Side-chain swaps in a minibinder against Bradyrhizobium HdeA

The target is the acid stress chaperone HdeA from Bradyrhizobium. The site is a mostly helical surface on which aromatic and aliphatic side chains lie among charged ones. The binder is an 80-residue minibinder with three helices.

Target sequence: MKLKTMLAAALCSIAAAANAAPRGTSIADAAQLHQEYTDVVIASEQCPGVTLDFKKWDGEVRKLGGPGVLKAFDVSEQGGAWRDKRYDEFKANPAKQCADAFETYGPKGMGLLQRK

Starting binder sequence: SDLDDYSLEELIEPVEYLIDIIRAQLKKGSSKAYRLAKALIRILIKVAAKALEKADEETREEILKAVEEVLEEYEEAVAA

The two are predicted to dock like this:
């Protein structure tokens, strides 16, 4: 049995389960999660000595009914604009942006980022 | 983080969604989209490596093929 067939079946099952989840996900909550997802990934790339806690991050991705919400925002103009803005802000003031990201997402915040 | 707690079935889900969101960034086609795709690829490689440790021979081959395909897509997009 081919992995692509298994992956397609798993994606269909996961998407159906996520869509059937009892969470009331608003568009505002989904956009905020997508912004947090974007920030954390950028910080894990751009900030020295900072790494992603994948298990906690995966848990956050699943809170809004799974990855379908992230995919929808990734292809949207709104999600693209946020990504571009954040990269520009990290380029303009990396020390401030890394400190702010670690305060928000690190151990004293959401716990999605850790020091190496 | 410690991925050892995940079963193979639990690891396949993030392998799939990471590939999907990487592809979404590649479709956008900007340099910043490619930067984010590259960061996601690094995460994908860590998750996929753990899945390969747990997979049987057939599943391992399919995981490798899926990851290789998205890496090739990334390289082609960046080269263009």
């Amino acid at each position: 049995m081919k992995l692509k067939t298994m992956l397609a079946a798993a994606l269909c099952s996961i998407a159906a389960a996520a869509n059937a989840a009892p969470r009331g996900t608003s568009i505002a909550d989904a956009a905020q999660l997508h912004q947090e997802y974007t920030d954390v990934v950028i910080a894990s790339e751009q900030c020295p000595g900072v790494t992603l806690d994948f298990k906690k991050w995966d848990g956050e991705v699943r809170k809004l009914g799974g990855p379908g919400v992230l995919k929808a925002f990734d292809v949207s103009e709104q999600g693209g604009a946020w990504r571009d803005k954040r990269y520009d802000e990290f380029k303009a003031n990396p020390a401030k942006q890394c400190a702010d990201a670690f305060e928000t997402y690190g151990p004293k915040g959401m716990g999605l980022l850790q020091r190496k | 983080s410690d991925l050892d707690d995940y079963s193979l079935e639990e690891l396949i889900e993030p392998v799939e969604y990471l590939i999907d969101i990487i592809r979404a960034q590649l479709k956008k086609g900007s340099s910043k989209a490619y930067r984010l795709a590259k960061a996601l690829i690094r995460i994908l490689i860590k998750v996929a490596a753990k899945a390969l440790e747990k997979a049987d021979e057939e599943t391992r081959e399919e995981i490798l093929k899926a990851v290789e395909e998205v890496l090739e897509e990334y390289e082609e997009a960046v080269a263009a």

At the start, binder helix 1 runs past target Phe54, Trp57, Asp58, Lys71 and Val75, while helix 2 meets target Tyr87, Val41, Glu45 and Phe54. Each step applies one or two swaps to the baseline, meaning the best design so far. All structures and binding changes described here are computational predictions, not experimental observations.

1. When introduced into the starting binder, Y17D is predicted to impair binding severely. Binder Tyr17, in helix 1, lies against target Trp57, Val61 and Pro67 and hydrogen-bonds to Asp58. The short aspartate keeps only the Pro67 contact. Losing the ring and its hydroxyl probably accounts for the cost in this design, and the swap is dropped.

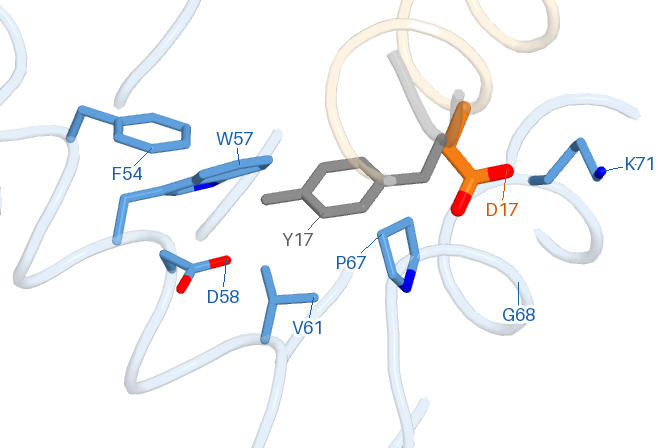
Y17D is shown with target Trp57, Asp58, Val61 and Pro67, with the old side chain in gray, the new one in orange and target residues in blue. Here and below, any dashes link polar atoms that lie close in one sampled model; some don't hold up in repeat predictions, and the text doesn't count them.

2. The binder receives S1G/I63K, and predicted binding is essentially unchanged. At the binder's N-terminus, Ser1 has no lasting contact, and glycine only grazes the target, mainly from Leu52 to Phe54. In helix 3, lysine gives up the contact that Ile63 makes with target Leu3, which suggests that this contact is dispensable. Neither swap is kept.

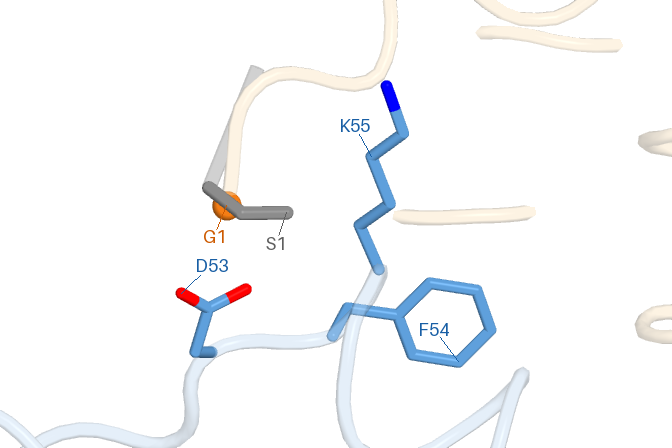
S1G is shown with target Asp53, Phe54 and Lys55.

3. With A24I, modelled binding improves. Binder Ala24, in helix 1, hardly reaches target Asp74 and Val75, whereas isoleucine rests against both and against Lys71. The larger nonpolar side chain appears to fill space that alanine leaves open. Nearby, binder Asp20 gains a salt bridge to target Lys71, while binder Gln25 loses its hydrogen bond to target Asp74. This design becomes the baseline.

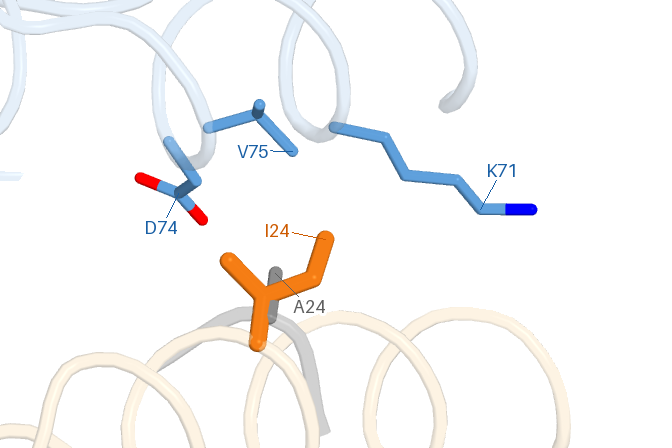
A24I is shown with target Lys71, Asp74 and Val75.

4. Carrying A33L/V47I, the binder is expected to interact far more weakly than the baseline does. Both positions are in helix 2, where Ala33 brushes target Arg83 and Val47 sits against target Phe54. The variant cannot be placed reliably on the target, so there are no new contacts to interpret. Crowding by either larger side chain is possible but unproven. Both swaps are discarded.

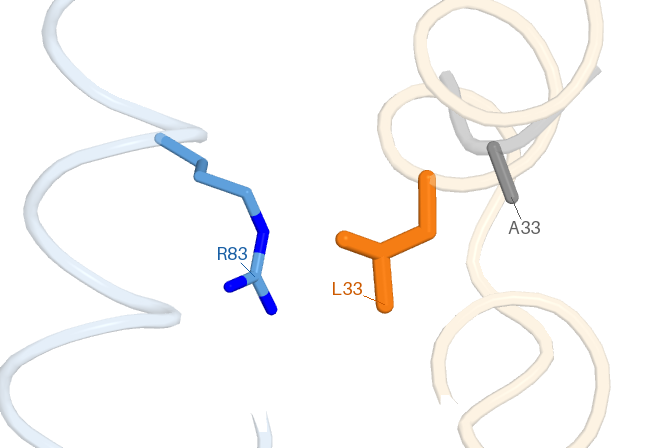
A33L is shown with target Arg83.

5. Y17D now modifies the binder containing Ile24, and computed affinity falls. Asp17 keeps the contact with target Pro67 and forms a salt bridge to Lys71, but lacks the tyrosine's packing against Trp57 and its hydrogen bond to Asp58. Binder Ile21 also loses touch with target Tyr37. The new charge pair seems to repay only part of the loss, and the baseline keeps Tyr17.

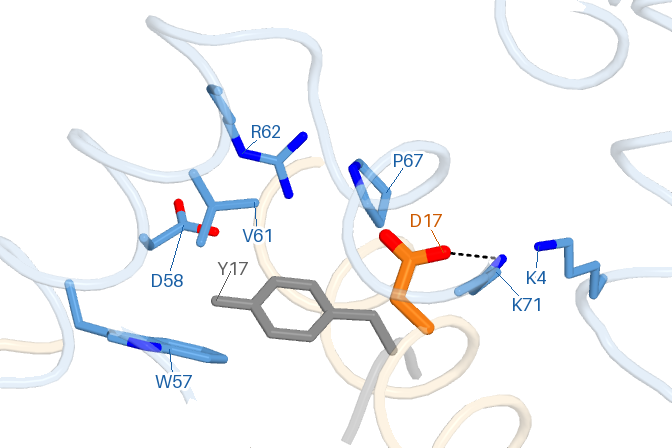
Y17D is shown with target Trp57, Asp58, Pro67 and Lys71.

6. Placed in the same baseline, Y17E is predicted to weaken binding greatly. Glutamate still meets target Pro67 but not Trp57, and it puts a negative charge beside target Asp58, where tyrosine makes a hydrogen bond. Repulsion plausibly adds to the cost of losing the ring. New contacts from binder Glu58 and Glu62 to target Lys2 do not compensate, and the swap is dropped.

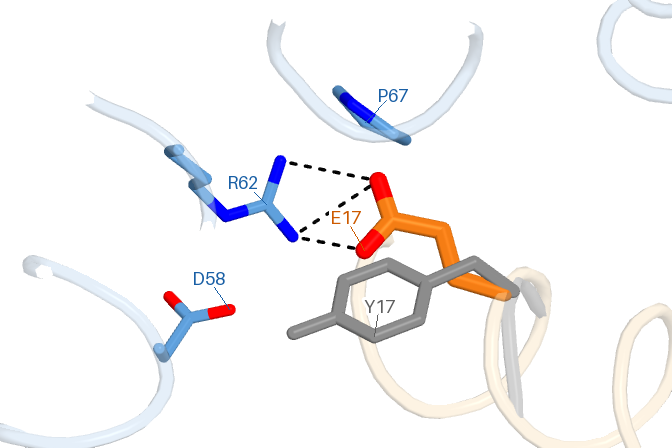
Y17E is shown with target Asp58, Arg62 and Pro67, with the old binder laid onto the new pose.

7. The next swap is K28A, and the computed outcome is little or no change. Binder Lys28, in helix 1, leans on target Val75 and hydrogen-bonds to its backbone. Alanine does neither and only skims target Arg83, so the lysine's contacts appear to add little net benefit. The baseline stays as it is.

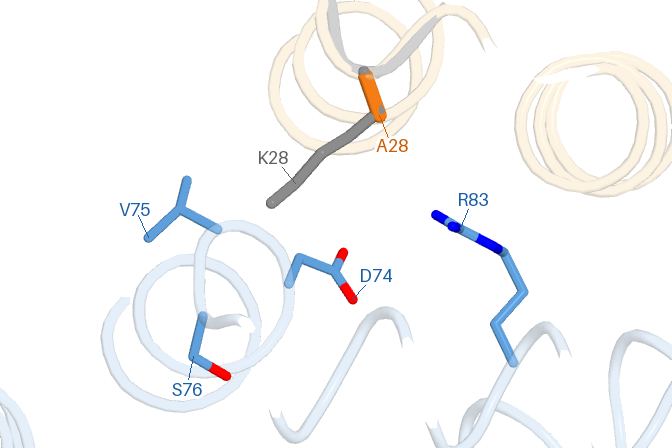
K28A is shown with target Asp74, Val75, Ser76 and Arg83.

8. With R35S/L36F, both in helix 2, predicted binding improves. Binder Leu36 contacts target Val41, Arg83 and Tyr87. Phenylalanine keeps these, along with the backbone hydrogen bond to Tyr87, and also reaches target Tyr37, Thr38 and Ile42, although binder Leu40 loses its contact with Tyr37. Binder Ser35 engages target Tyr87 as arginine did, through packing and a backbone hydrogen bond. Fuller coverage of this largely nonpolar patch by the ring is a plausible explanation, but neither swap is tested alone. Both enter the baseline.

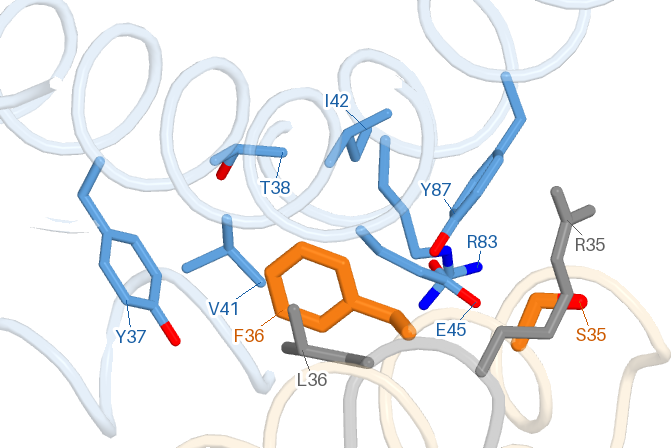
R35S/L36F is shown with target Tyr37, Thr38, Val41, Ile42, Arg83 and Tyr87.

9. Carrying E16N/L18M in helix 1, the binder roughly matches the baseline in modelled affinity. Binder position 16 has no persistent target contact as either glutamate or asparagine. Methionine at position 18 lies against target Trp57 just as leucine does, consistent with an exchange between nonpolar side chains of similar size. Neither swap is adopted.

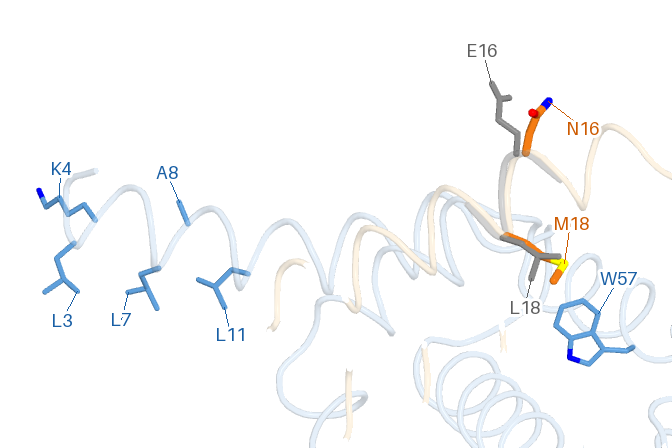
E16N/L18M is shown with target Leu3, Lys4, Leu7 and Trp57.

10. A33E/S35R modifies helix 2, and expected affinity falls sharply. Where binder Ala33 only grazes target Arg83, glutamate forms a salt bridge with it. The restored Arg35 pairs with target Glu45 and still touches Tyr87, but the backbone hydrogen bond made by Ser35 is gone. Binder Lys28 gains a hydrogen bond to the backbone of target Asp74 while approaching the like-charged Arg83. The contacts do not readily explain so large a decline, and both swaps are dropped.

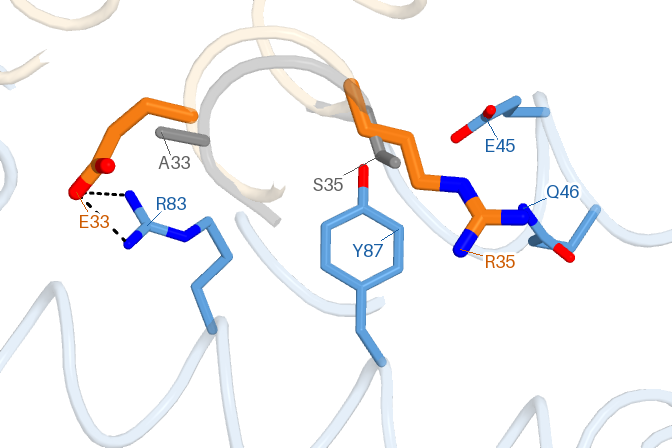
A33E/S35R is shown with target Glu45, Gln46, Arg83 and Tyr87.

11. When introduced into the baseline, R23M/I43R is predicted to impair binding. Binder position 23, in helix 1, has no stable target contact before or after. In helix 2, Arg43 meets target Leu52 and Phe54 as isoleucine does, but a charged group probably suits these nonpolar neighbours less well. Binder Tyr6 also loses target Phe54, and binder Ser35 loses its backbone hydrogen bond to target Tyr87. The effects of the two swaps are not separated, and neither is kept.

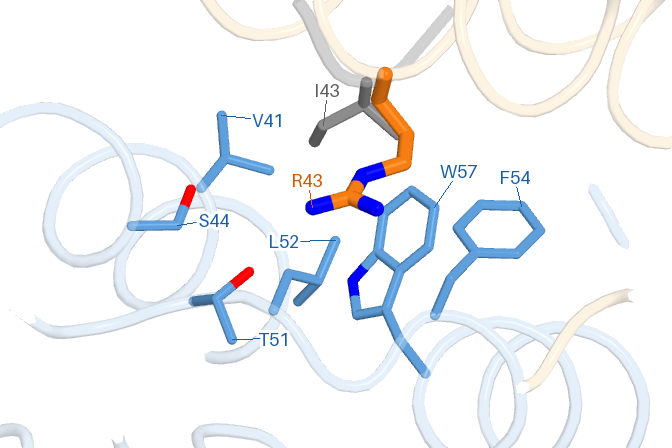
I43R is shown with target Val41, Leu52, Phe54 and Trp57.

12. Helix 2 receives K32E/A39N, and the result is a steep decline in computed binding. Binder Lys32 forms a salt bridge with target Asp88 and lies along Asp84 and Tyr87. Glutamate instead sets a negative charge near both aspartates. Binder Ala39 touches target Glu45, and asparagine adds hydrogen bonds to target Ser44 and the Val41 backbone. The binder shifts, and its Ser35 loses the backbone hydrogen bond to target Tyr87. Repulsion is a likely contributor, though the added bulk at position 39 may also matter. Both swaps are rejected.

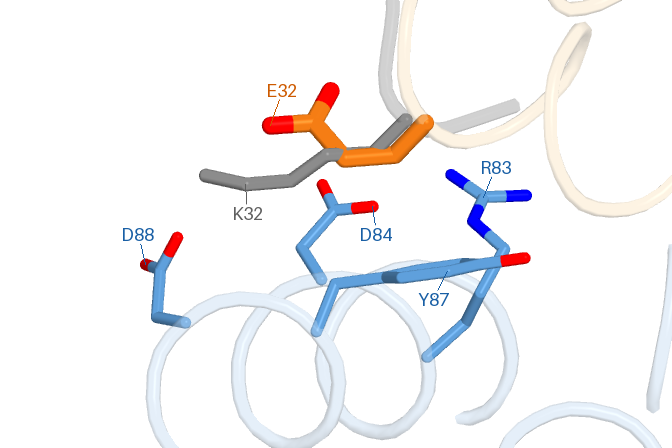
K32E is shown with target Arg83, Asp84, Tyr87 and Asp88.

13. With I21L, modelled binding improves. In the baseline, Ile21 of binder helix 1 contacts only target Leu70, whereas leucine also reaches Tyr37 and Lys71. The two side chains have the same size but branch differently, so the gain probably reflects shape. Binder Gln25 regains its hydrogen bond to target Asp74, and the backbone of binder Glu10 gains one to target Arg62, while binder Tyr6 leaves target Phe54. Leu21 is carried forward.

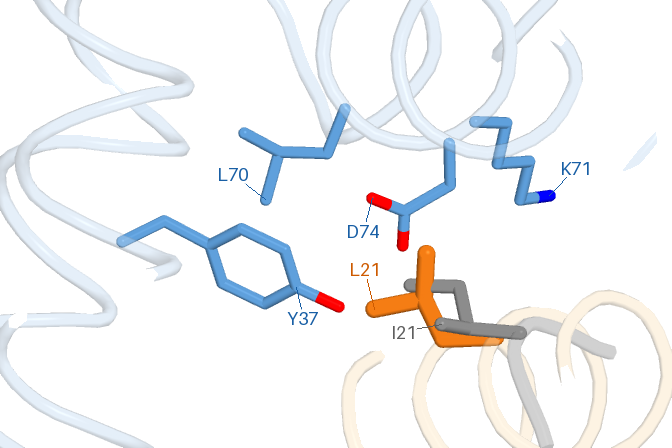
I21L is shown with target Tyr37, Leu70, Lys71 and Asp74.

14. Carrying D5T/E16K, the binder is predicted to bind about as well as the baseline. In its N-terminal loop, the salt bridge from Asp5 to target Lys55 becomes a hydrogen bond from threonine, which may be an adequate substitute. Position 16 again has no lasting contact, and binder Glu13 loses its salt bridge to target Arg62. The baseline is unchanged.

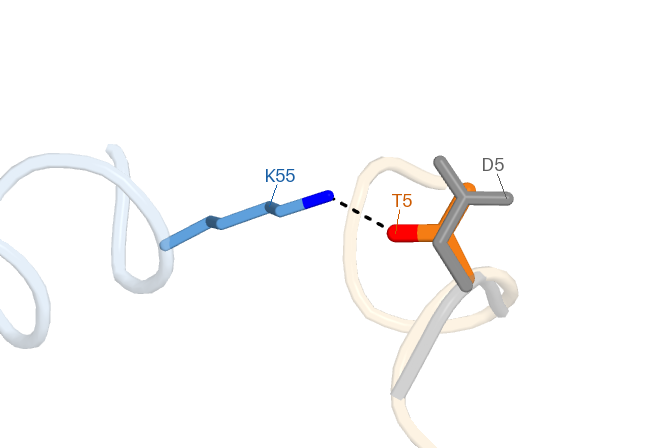
D5T is shown with target Lys55, with the old binder laid onto the new pose.

15. The binder is modified by A33E/F36Q, and its computed affinity drops steeply. Gln36 hydrogen-bonds to target Tyr37 and retains Arg83 and Tyr87, but gives up the ring's packing against Tyr37, Thr38, Val41 and Ile42. Binder Glu33 again pairs with target Arg83, this time also lying near the like-charged Asp84. Both lost nonpolar contact and repulsion may contribute, and neither swap is retained.

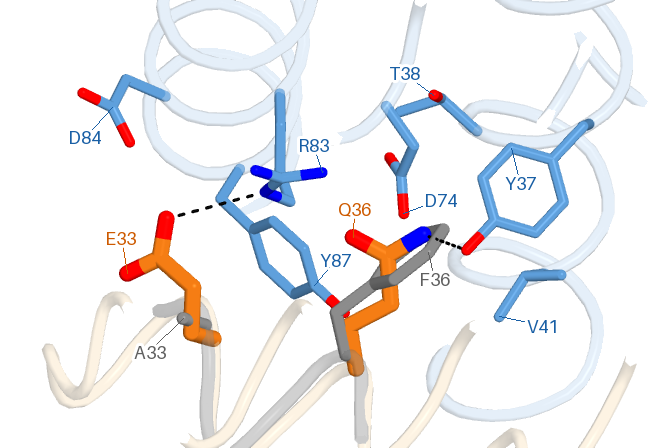
A33E/F36Q is shown with target Tyr37, Thr38, Val41, Arg83, Asp84 and Tyr87.

16. Introduced into the baseline that now includes Leu21, Ser35 and Phe36, Y17D has almost no predicted effect on binding. Here Tyr17 contacts target Val61 and Pro67 and hydrogen-bonds to Asp58, but no longer reaches Trp57. Aspartate keeps Pro67 and pairs with target Lys71, while binder Glu10 loses its backbone hydrogen bond to target Arg62. With no Trp57 contact to forfeit, the trade may be more even than in steps 1 and 5. Tyr17 stays.

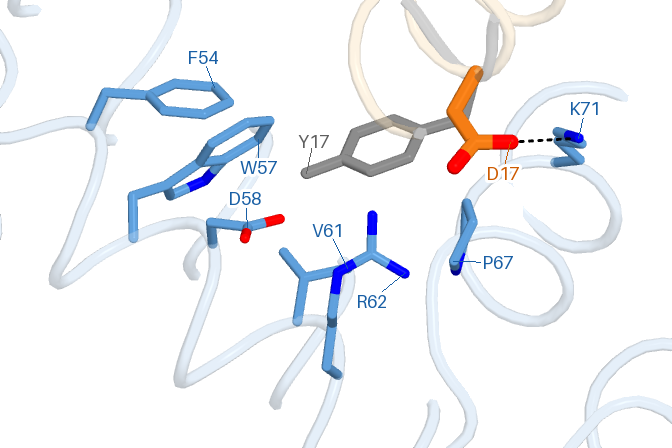
Y17D is shown with target Trp57, Asp58, Val61, Pro67 and Lys71.

17. The swap D56F is made in a binder loop, and expected binding declines greatly. Asp56 has no regular contact with the target, and no dependable binding arrangement emerges for the variant, so contacts cannot explain the result. Replacing a polar loop residue with a bulky ring might disturb the binder's own structure. The swap is discarded.

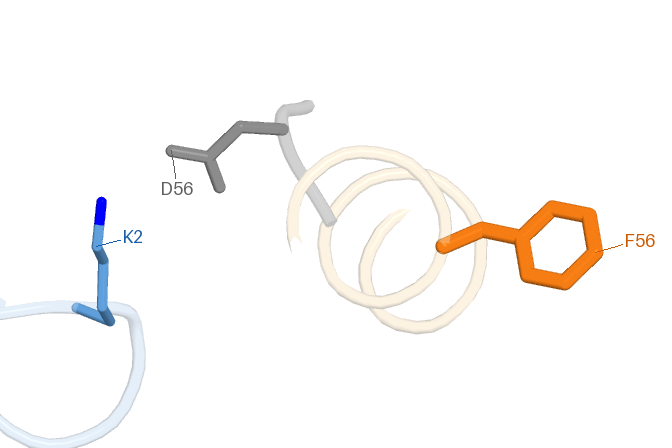
D56F is shown with target Lys2, with the variant laid onto the earlier design's pose.

18. With P14K/K38R, predicted binding improves. In helix 1, Lys14 preserves the proline's contact with target Phe54 and adds a salt bridge to Asp58, although it lies near the like-charged target Arg62. In helix 2, Lys38 has no stable partner, whereas arginine pairs with target Glu45. Binder Tyr6, Arg42 and Ile43 gain contacts with target Phe54, Glu45 and Val41, respectively. Binder Glu10 and Glu13 lose their links to target Arg62, and binder Tyr17 leaves target Val61. Either new salt bridge could help, as could removing a proline from a helix. Both swaps are kept.

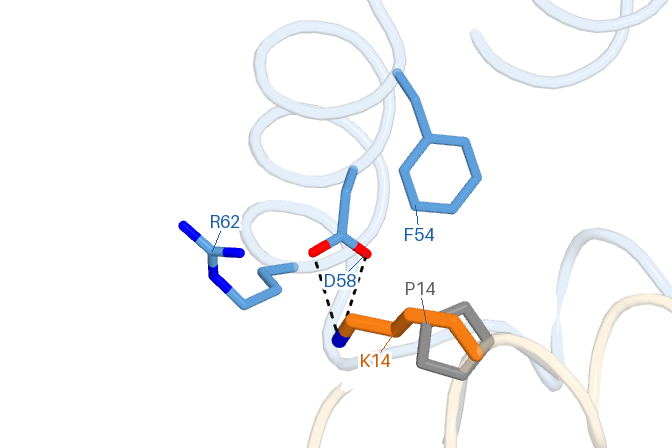
P14K is shown with target Phe54, Asp58 and Arg62.

The best design overall is that of step 18, which carries P14K/I21L/A24I/R35S/L36F/K38R. It is predicted to bind far better than the starting binder, and its interface is modelled with confidence.

Final binder sequence: SDLDDYSLEELIEKVEYLIDLIRIQLKKGSSKAYSFARALIRILIKVAAKALEKADEETREEILKAVEEVLEEYEEAVAA

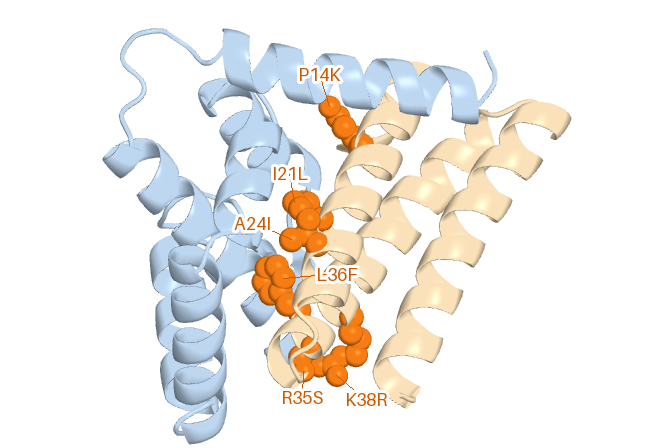
The whole final complex is shown with the target in pale blue, the binder in pale orange and the side chains that differ from the start as orange spheres.

Against this target, the predictions favor well-fitted nonpolar side chains along binder helices 1 and 2. The clearest evidence, from single swaps, supports Leu21 against target Tyr37, Leu70 and Lys71, and Ile24 against target Lys71, Asp74 and Val75. Paired swaps support binder Phe36 in the patch around target Val41 and Tyr87, and a nonpolar residue at binder position 43 beside target Leu52 and Phe54. Tyrosine is the safest residue tried at binder position 17, although its advantage over aspartate depends on the surrounding design.

Around this core, the predictions favor positive binder side chains facing the target's acids: Lys14 at Asp58, Lys32 at Asp88 and Arg38 at Glu45, each tested only alongside another swap. They disfavor glutamate at binder position 17 and phenylalanine at loop position 56, as well as the paired swaps that bring in Glu32 with Asn39, Gln36 or Arg43. Binder Ala33 is best left small, since every variant that enlarges it fares far worse, though always with a second swap present. An added salt bridge or hydrogen bond does not by itself ensure better predicted binding.